The target is a peptidase S24/S26A/S26B/S26C domain-containing protein from Eubacteriales.

Target sequence: MTDDSVPTGFEPLPKMVKRPLVGSIACGEPITAEENIEDYVDVPENVQCDFCLRCKGDSMIDAGIHDGDVVYIHITPQVENGQIAAVRIEGEATLKRVFWNEETQTLQLLAENRNFAPLVYTGPVLNTVHIEGRAVGYTHWF

Starting minibinder sequence: EKEPKFPVVYLFGENPEYYYKKFLKRFKKIYKKASKLEKKVLRRIYKYSKRLYLKNGIAPIFMEPR

The two are predicted to dock like this:
């Protein structure tokens, strides 16, 4: 009896909107440029999603994101430690959990799979990594 | 040729308890009317979603296609 944050009764179904699914990234182009878009997918209207990525492989399985899942990305430079982000590394977009250490000025990018080594960036090589946005959710089909 | 039956959206971060409670209410309504085969899939959705919620604070939402 301690939970009164959710009203009882009816819950309306979310309205779906189309958002771009990004497949590849041309060098020097915004991630949502038309040539990068491979499809448009349904996303709940109330989710702050600007574009989607499809998860390939098992690098994010510990976060519950499986191969083929569609991940929702909100375009923002503001990613807090421990959040999952879409990052662009040498023209490729990938999903990583982000950690910034202010003392060492070091960026760590981790897969959600212990079989994947962390990527570590410091100094001038930081300029080769671009955070495209924060992952806000995903779709999985059963 | 293979067709997904139940899409589920999983949201990170914001107010997971609120969304999980809404998911449970909708799950109960869907489950009551579901066929035997549908109930098998729905039980899998329930177990998976509960684990994600408890382990990671990730909240599920049922979605219906338009």
């Amino acid at each position: 009896m301690t939970d009164d944050s959710v009203p009882t009764g009816f819950e309306p179904l979310p309205k779906m909107v189309k958002r771009p699914l990004v497949g590849s990234i041309a060098c020097g182009e915004p991630i949502t440029a038309e040539e990068n878009i491979e499809d448009y997918v349904d996303v709940p209207e109330n989710v702050q999603c600007d574009f989607c990525l499809r998860c390939k492989g098992d690098s994010m399985i510990d976060a519950g994101i499986h191969d083929g899942d569609v991940v929702y990305i909100h375009i923002t430079p503001q990613v807090e430690n421990g959040q999952i982000a879409a990052v662009r590394i040498e023209g490729e977009a990938t999903l990583k959990r982000v950690f910034w250490n202010e003392e060492t000025q070091t960026l760590q990018l981790l897969a959600e799979n212990r079989n994947f080594a962390p990527l570590v960036y410091t100094g001038p090589v930081l300029n080769t990594v671009h955070i495209e946005g924060r992952a806000v959710g995903y779709t999985h089909w059963f | 040729e293979k067709e997904p039956k139940f899409p589920v959206v999983y949201l990170f971060g914001e107010n997971p308890e609120y969304y999980y409670k809404k998911f449970l209410k909708r799950f109960k309504k869907i489950y009551k009317k579901a066929s035997k085969l549908e109930k098998k899939v729905l039980r899998r959705i329930y177990k998976y979603s509960k684990r994600l919620y408890l382990k990671n604070g990730i909240a599920p939402i049922f979605m219906e296609p338009r």

All structures and all shifts in binding described here are computed predictions, unconfirmed by measurement.

Q: The starting binder is the first template. Its Y10 pairs backbones with target Y138 and lies against Y138, H140 and F142, while its Y48 hydrogen-bonds to target G64 and H66 and touches F142. Is the interaction likely to be reinforced by Y10->E + Y48->W?

A: No, it is likely undermined severely, and the template stands. The variant cannot be placed reliably on the target, so there are no contacts to show which change is responsible.

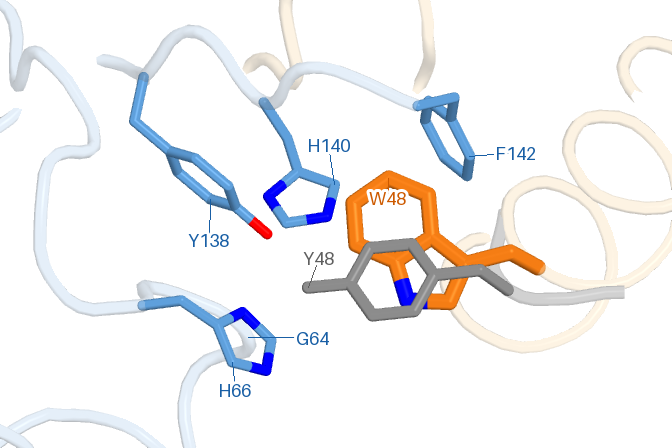
Binder Y48->W near target G64, H66, Y138, H140 and F142, with the old side chain gray, the new one orange and target residues blue. Here and below, any dashes link polar atoms that lie close in one sampled model; the discussion ignores those that don't recur across predictions.

Q: F12, on the binder's first strand, pairs backbones with target V136 and contacts I65, I84 and A135 through Y138. Would F12->I likely compromise the binder's hold?

A: Unlikely; the hold would probably tighten, and I12 enters the template. It keeps the backbone bond and covers just target V136, G137 and Y138, while binder L11 eases off target V47. Reduced contact does not explain a gain, but a beta-branched side chain may suit this paired strand better.

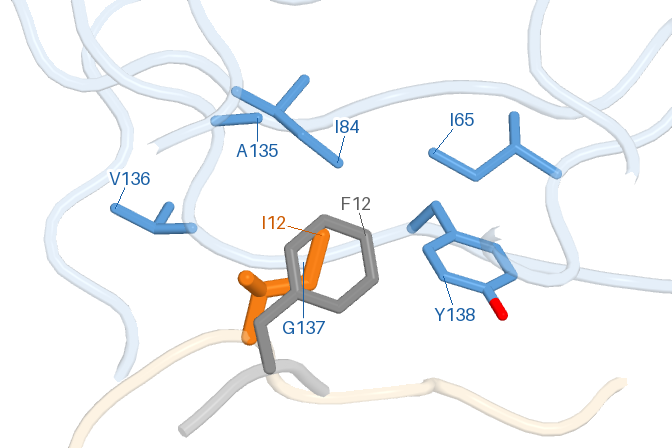
Binder F12->I among target I65, I84 and A135 through Y138.

Q: Binder E38, in the second helix, has no lasting contact with the target, and loop residue E64 rests on target L13. True or false: E38->W + E64->L would cost some binding.

A: False; predicted binding stays about level, and the template is kept. W38 hydrogen-bonds to the backbone of target D4 and S5 and lies along S5 through P7, while L64 still meets target L13. The binder shifts, however, and its V41 and M63 leave target F142 and M16, so gains and losses may cancel.

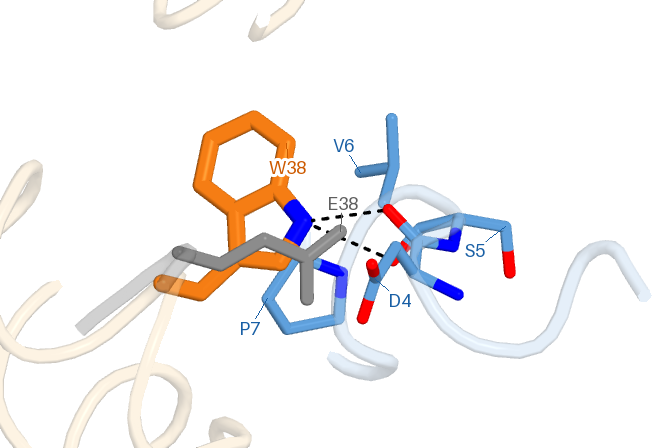
Binder E38->W beside target D4, S5, V6 and P7.

Q: Y48, in the binder's second helix, bonds to the backbone of target G64 and leans on H66 and F142. The binder's last residue, R66, grazes target D42 and W141. How is binding affected by Y48->K + R66->Q?

A: Positively, by prediction, and both changes carry forward. K48 keeps the G64 bond and F142 contact and hydrogen-bonds to target H66 and H140. It also nestles against G64, as does binder L52. Q66 has no stable partner in this model, so the flexible lysine reaching polar groups is the likelier cause, though the round does not isolate it.

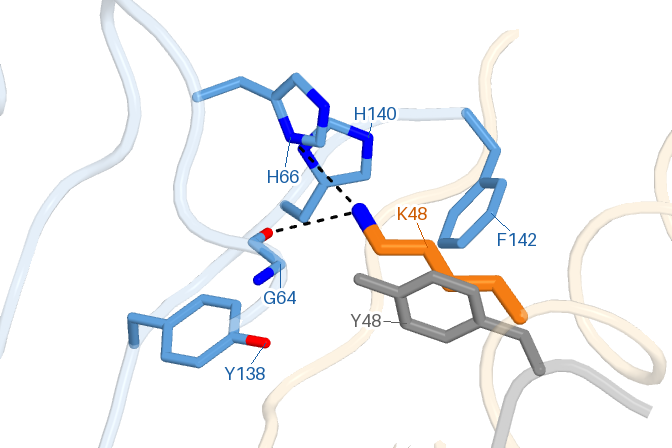
Binder Y48->K with target G64, H66, Y138, H140 and F142.

Q: Binder P7, on the first strand, sits against target W141, and binder I45, in the second helix, against target F142. Is P7->T + I45->D likely to reinforce the interaction?

A: No, it likely undermines it greatly, and neither change is kept. T7 stays on W141 and adds a hydrogen bond to it, while D45 still meets F142. Pressing a carboxylate against that nonpolar ring probably costs more than the new bond repays, though losing the proline may also matter.

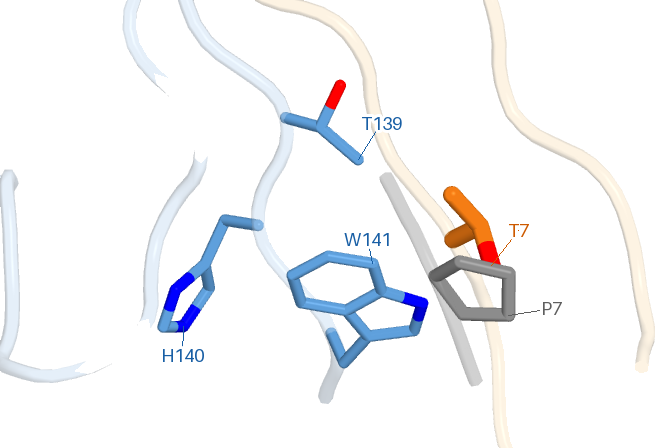
Binder P7->T next to target T139, H140 and W141.

Q: I58, on the binder's second strand, brushes target A63 and Y138, and loop residue M63 lies on target M16. Would I58->V + M63->N likely compromise the hold?

A: Yes, it likely would, so the template stays. V58 only skims Y138, and N63 trades M16 for a faint touch on target L13. The binder shifts, parting its Y10 from target H140 and its K22 from target E11. Reduced nonpolar packing at either changed position may allow the slip.

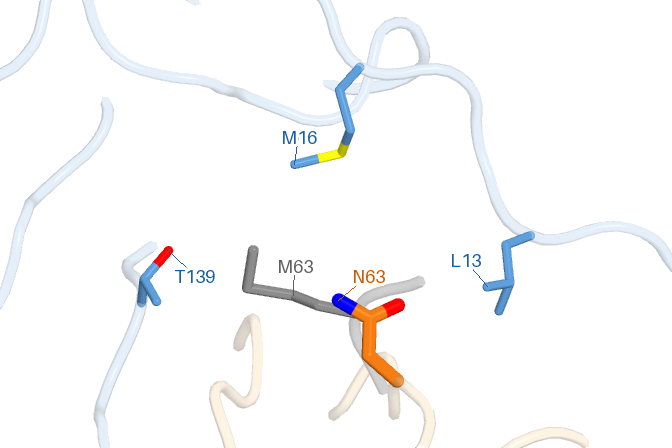
Binder M63->N near target L13, M16 and T139.

Q: Binder Y10 spans target Y138, H140 and F142, and binder E64 touches target L13. True or false: Y10->Q + E64->Y would cost some binding.

A: True, binding is predicted to fall, and the pair is dropped. Q10 keeps its backbone bond and contact with Y138 but misses the other two rings, and binder K48 loses target G64. Y64 only grazes target L13 and M16. Glutamine probably cannot replace the broad aromatic face of tyrosine.

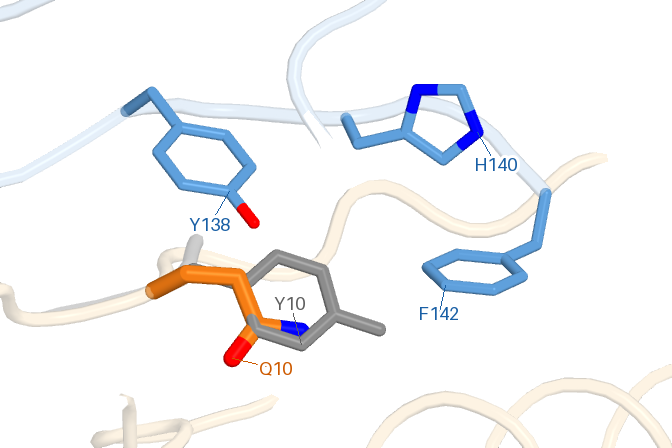
Binder Y10->Q facing target Y138, H140 and F142.

Q: L11, on the binder's first strand, makes only glancing contact with target V47, V136 and G137. How is binding affected by L11->I?

A: It isn't, really, according to the prediction, and L11 remains. Isoleucine brushes the same residues just as lightly, which suggests that this loosely packed position has little preference between the two isomers.

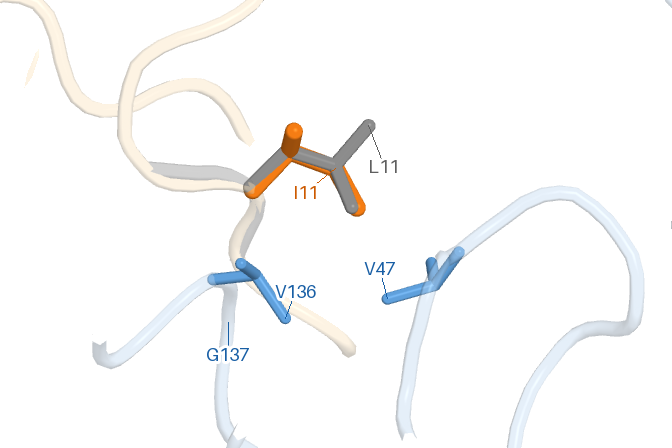
Binder L11->I beside target V47, V136 and G137.

Q: Binder E14, in the loop after the first strand, has no consistent target partner, and F62, on the second strand, skims target P14. Is the interaction likely to be reinforced by E14->Q + F62->L?

A: Yes, it is likely reinforced, and both changes join the template. Q14 hydrogen-bonds to the backbone of target N46, while L62 lightly touches target L13. An amide can donate a hydrogen bond where a carboxylate cannot, a plausible source of the gain, although neither change is tested alone.

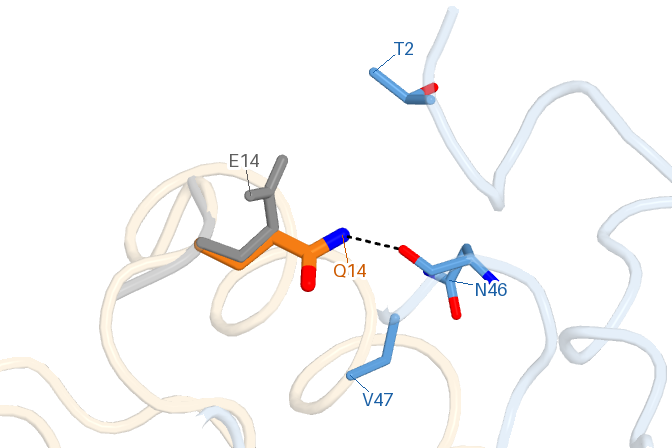
Binder E14->Q with target T2, N46 and V47.

Q: Binder Y10 covers target Y138, H140 and F142, while binder K48 bonds to target G64 and H66 and touches F142. Would Y10->I + K48->N likely compromise the hold?

A: Yes, likely by a wide margin, and the template is unchanged. No dependable bound arrangement emerges. The shorter side chains may fail to reach across the patch around F142, but that is an inference from the old contacts.

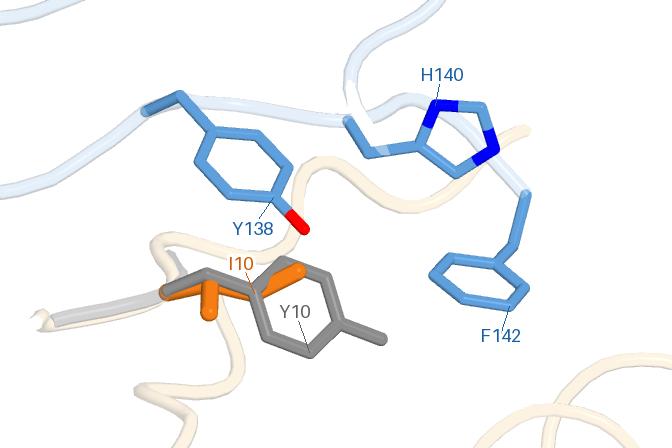
Binder Y10->I shown with target Y138, H140 and F142.

Q: Binder I12 pairs backbones with target V136 and sits against V136, G137 and Y138. True or false: I12->R would cost some binding.

A: True, the model loses binding, so I12 stays. R12 keeps the backbone bond but none of the packing. Binder L11 gains target V47 and Y72, yet binder Q14 and Y19 lose their bonds to target N46, and binder L52 leaves target G64. A long, charged side chain seems ill suited to this largely nonpolar spot.

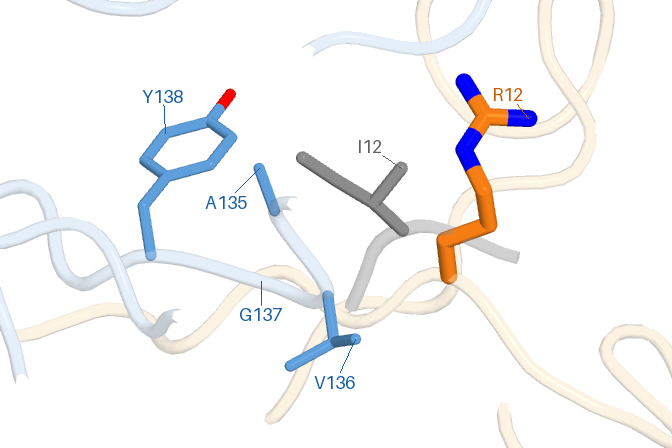
Binder I12->R alongside target A135 through Y138.

Q: Binder I12 lies on target V136 through Y138, and binder L62 just reaches target L13. How is binding affected by I12->K + L62->K?

A: Negatively, with a large predicted loss, and neither lysine is kept. Like arginine, K12 retains only the backbone bond, while K62 settles on target M16. Binder Y10, Q14 and L52 lose target H140, N46 and G64, respectively. Charge at position 12 is again a likely culprit, though K62 may add to the damage.

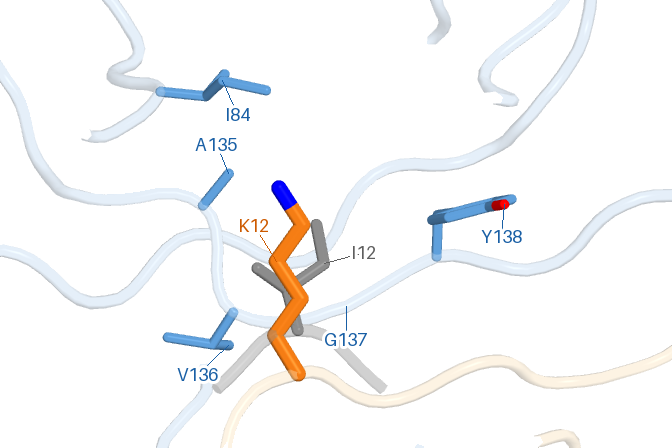
Binder I12->K near target I84 and A135 through Y138.

Q: Binder P7 rests on target W141, and binder M63 on target M16. Is P7->R + M63->F likely to reinforce the interaction?

A: No, it is likely left much as it is, and the template stands. R7 contacts target T139 as well as W141, F63 finds no regular partner, and binder K22 leaves target E11. Either these effects offset each other, or neither the proline nor the M16 contact is essential.

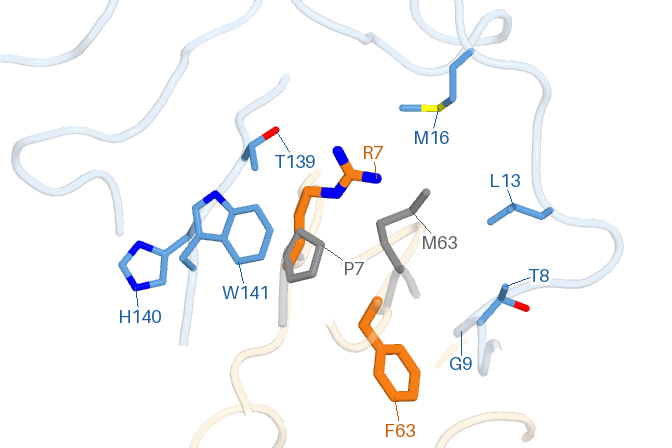
Binder P7->R + M63->F with target residues including L13, M16, T139 and W141.

Q: Binder K5, just before the first strand, brushes target W141 and F142, and binder F6 pairs backbones with F142. Would K5->I + F6->M likely compromise the hold?

A: Unlikely; the hold probably stays about the same, and the changes are not adopted. I5 settles against W141, while binder Q66, which touches that ring in the current template, lets go. M6 preserves the backbone bond, which presumably depends little on the side chain.

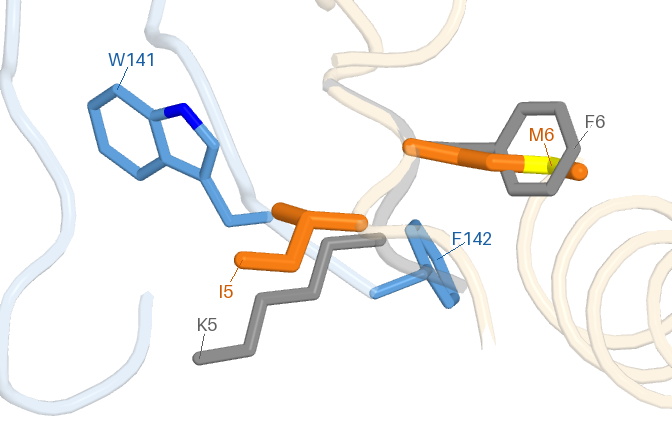
Binder K5->I + F6->M beside target W141 and F142.

Q: R26, in the binder's first helix, leans on target L13, and V41, in its second, on target F142. True or false: R26->I + V41->W would cost some binding.

A: True, weaker binding is expected, and the template stays. I26 touches target E11 in place of L13, W41 remains on F142, and binder Q66 loses target W141. Isoleucine may be a poor neighbor for the acidic E11, or tryptophan too bulky beside F142; the contacts do not settle it.

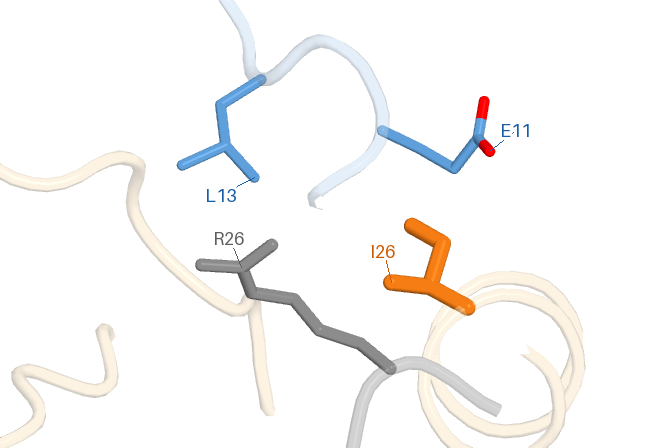
Binder R26->I near target E11 and L13.

Q: Binder Y10 contacts target Y138, H140 and F142, and binder Q66 lies against target W141. How is binding affected by Y10->I + Q66->E?

A: Very negatively, by prediction, and both are set aside. The model gives no trustworthy placement for the binder. Both rounds containing Y10->I end this way, which points toward that change without clearing its partners.

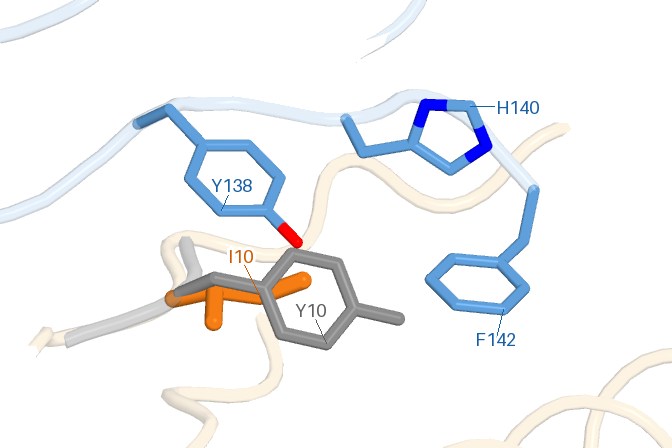
Binder Y10->I and target Y138, H140 and F142.

Q: Y19, in the binder's first helix, hydrogen-bonds to target N46, and binder K48 bonds to target G64 and H66 while touching F142. Is the interaction likely to be reinforced by Y19->S + K48->L?

A: No, it is likely undermined, so Y19 and K48 remain. S19 makes no sustained contact, and L48 keeps only F142. Serine is probably too short to reach N46, and leucine's side chain cannot hydrogen-bond, so either change could contribute.

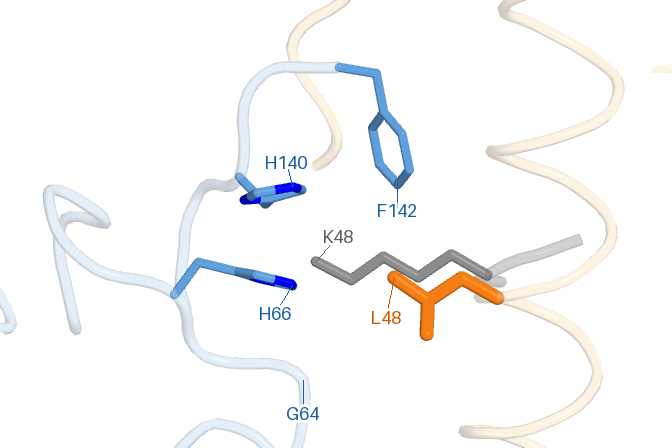
Binder K48->L among target G64, H66, H140 and F142.

Q: Binder Y10 combines a backbone bond to target Y138 with contacts across Y138, H140 and F142. Would Y10->A alone likely compromise the hold?

A: Yes, the hold likely weakens, and tyrosine is retained. A10 still bonds to and touches Y138 but loses H140 and F142, and binder K48 parts from target G64, as it does in the Y10->Q variant. This single change suggests that the ring both covers the target and helps position K48.

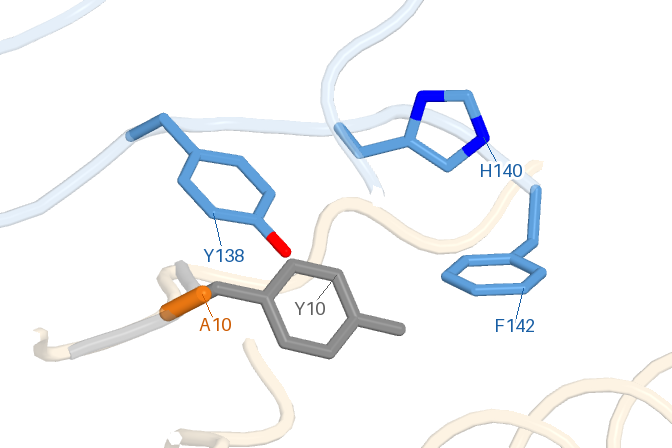
Binder Y10->A opposite target Y138, H140 and F142.

Q: Binder V8, on the first strand, pairs backbones with target H140, and both it and binder I45 press on target F142. True or false: V8->N + I45->K would cost some binding.

A: True, a large loss is predicted, and the template stands. The backbone bond and both F142 contacts persist, and binder K48 even adds contact with target H140. The likely problem is chemical: as in the I45->D variant, polar groups replace hydrocarbon beside a nonpolar ring. Neither round isolates position 45.

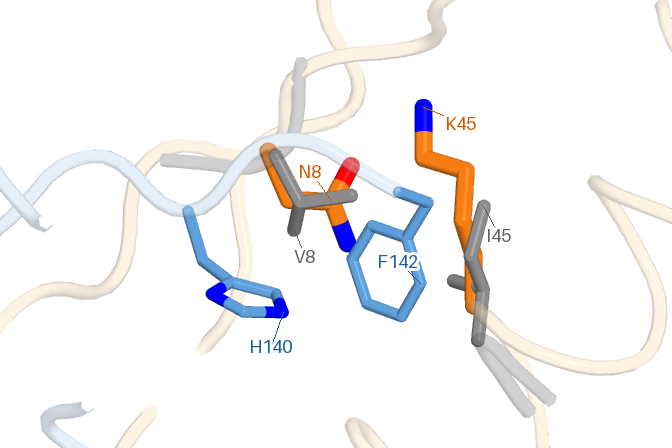
Binder V8->N + I45->K next to target H140 and F142.

The best design overall carries F12->I + E14->Q + Y48->K + F62->L + R66->Q and is predicted to bind far better than the start.

Final sequence: EKEPKFPVVYLIGQNPEYYYKKFLKRFKKIYKKASKLEKKVLRRIYKKSKRLYLKNGIAPILMEPQ

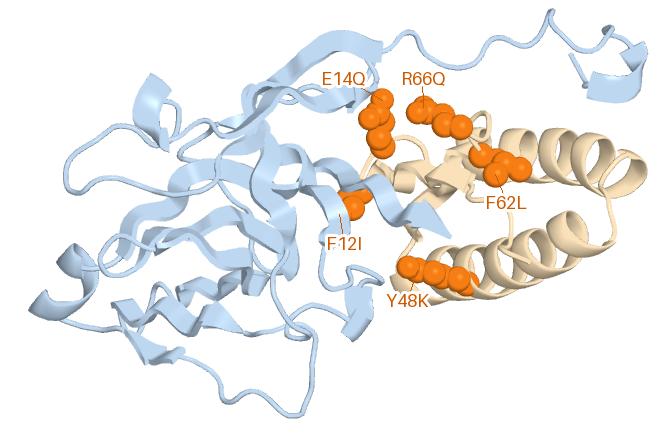
The whole final complex, with the target pale blue, the binder pale orange and side chains that differ from the start as orange spheres.

The predictions favor a binder whose first strand pairs with the target's last, with binder positions 6, 8, 10 and 12 bonding to the backbone of target F142, H140, Y138 and V136. The clearest side-chain preferences are tyrosine at 10, spanning the target's rings, and compact, nonpolar isoleucine at 12. Paired changes suggest keeping modest hydrophobic residues at binder 8, 41 and 45 around target F142. They also favor hydrogen-bond donors with enough reach: binder K48 toward target G64 and H66, and binder Q14 and Y19 toward target N46.

Binder positions 5, 6, 7, 11, 38, 63 and 64 each accept at least one substitution with little net predicted effect, so an added contact there need not improve anything. The predictions disfavor positive charge at 12, removing the ring at 10, and polar or charged replacements at 8 and 45, even when the backbone pairing survives.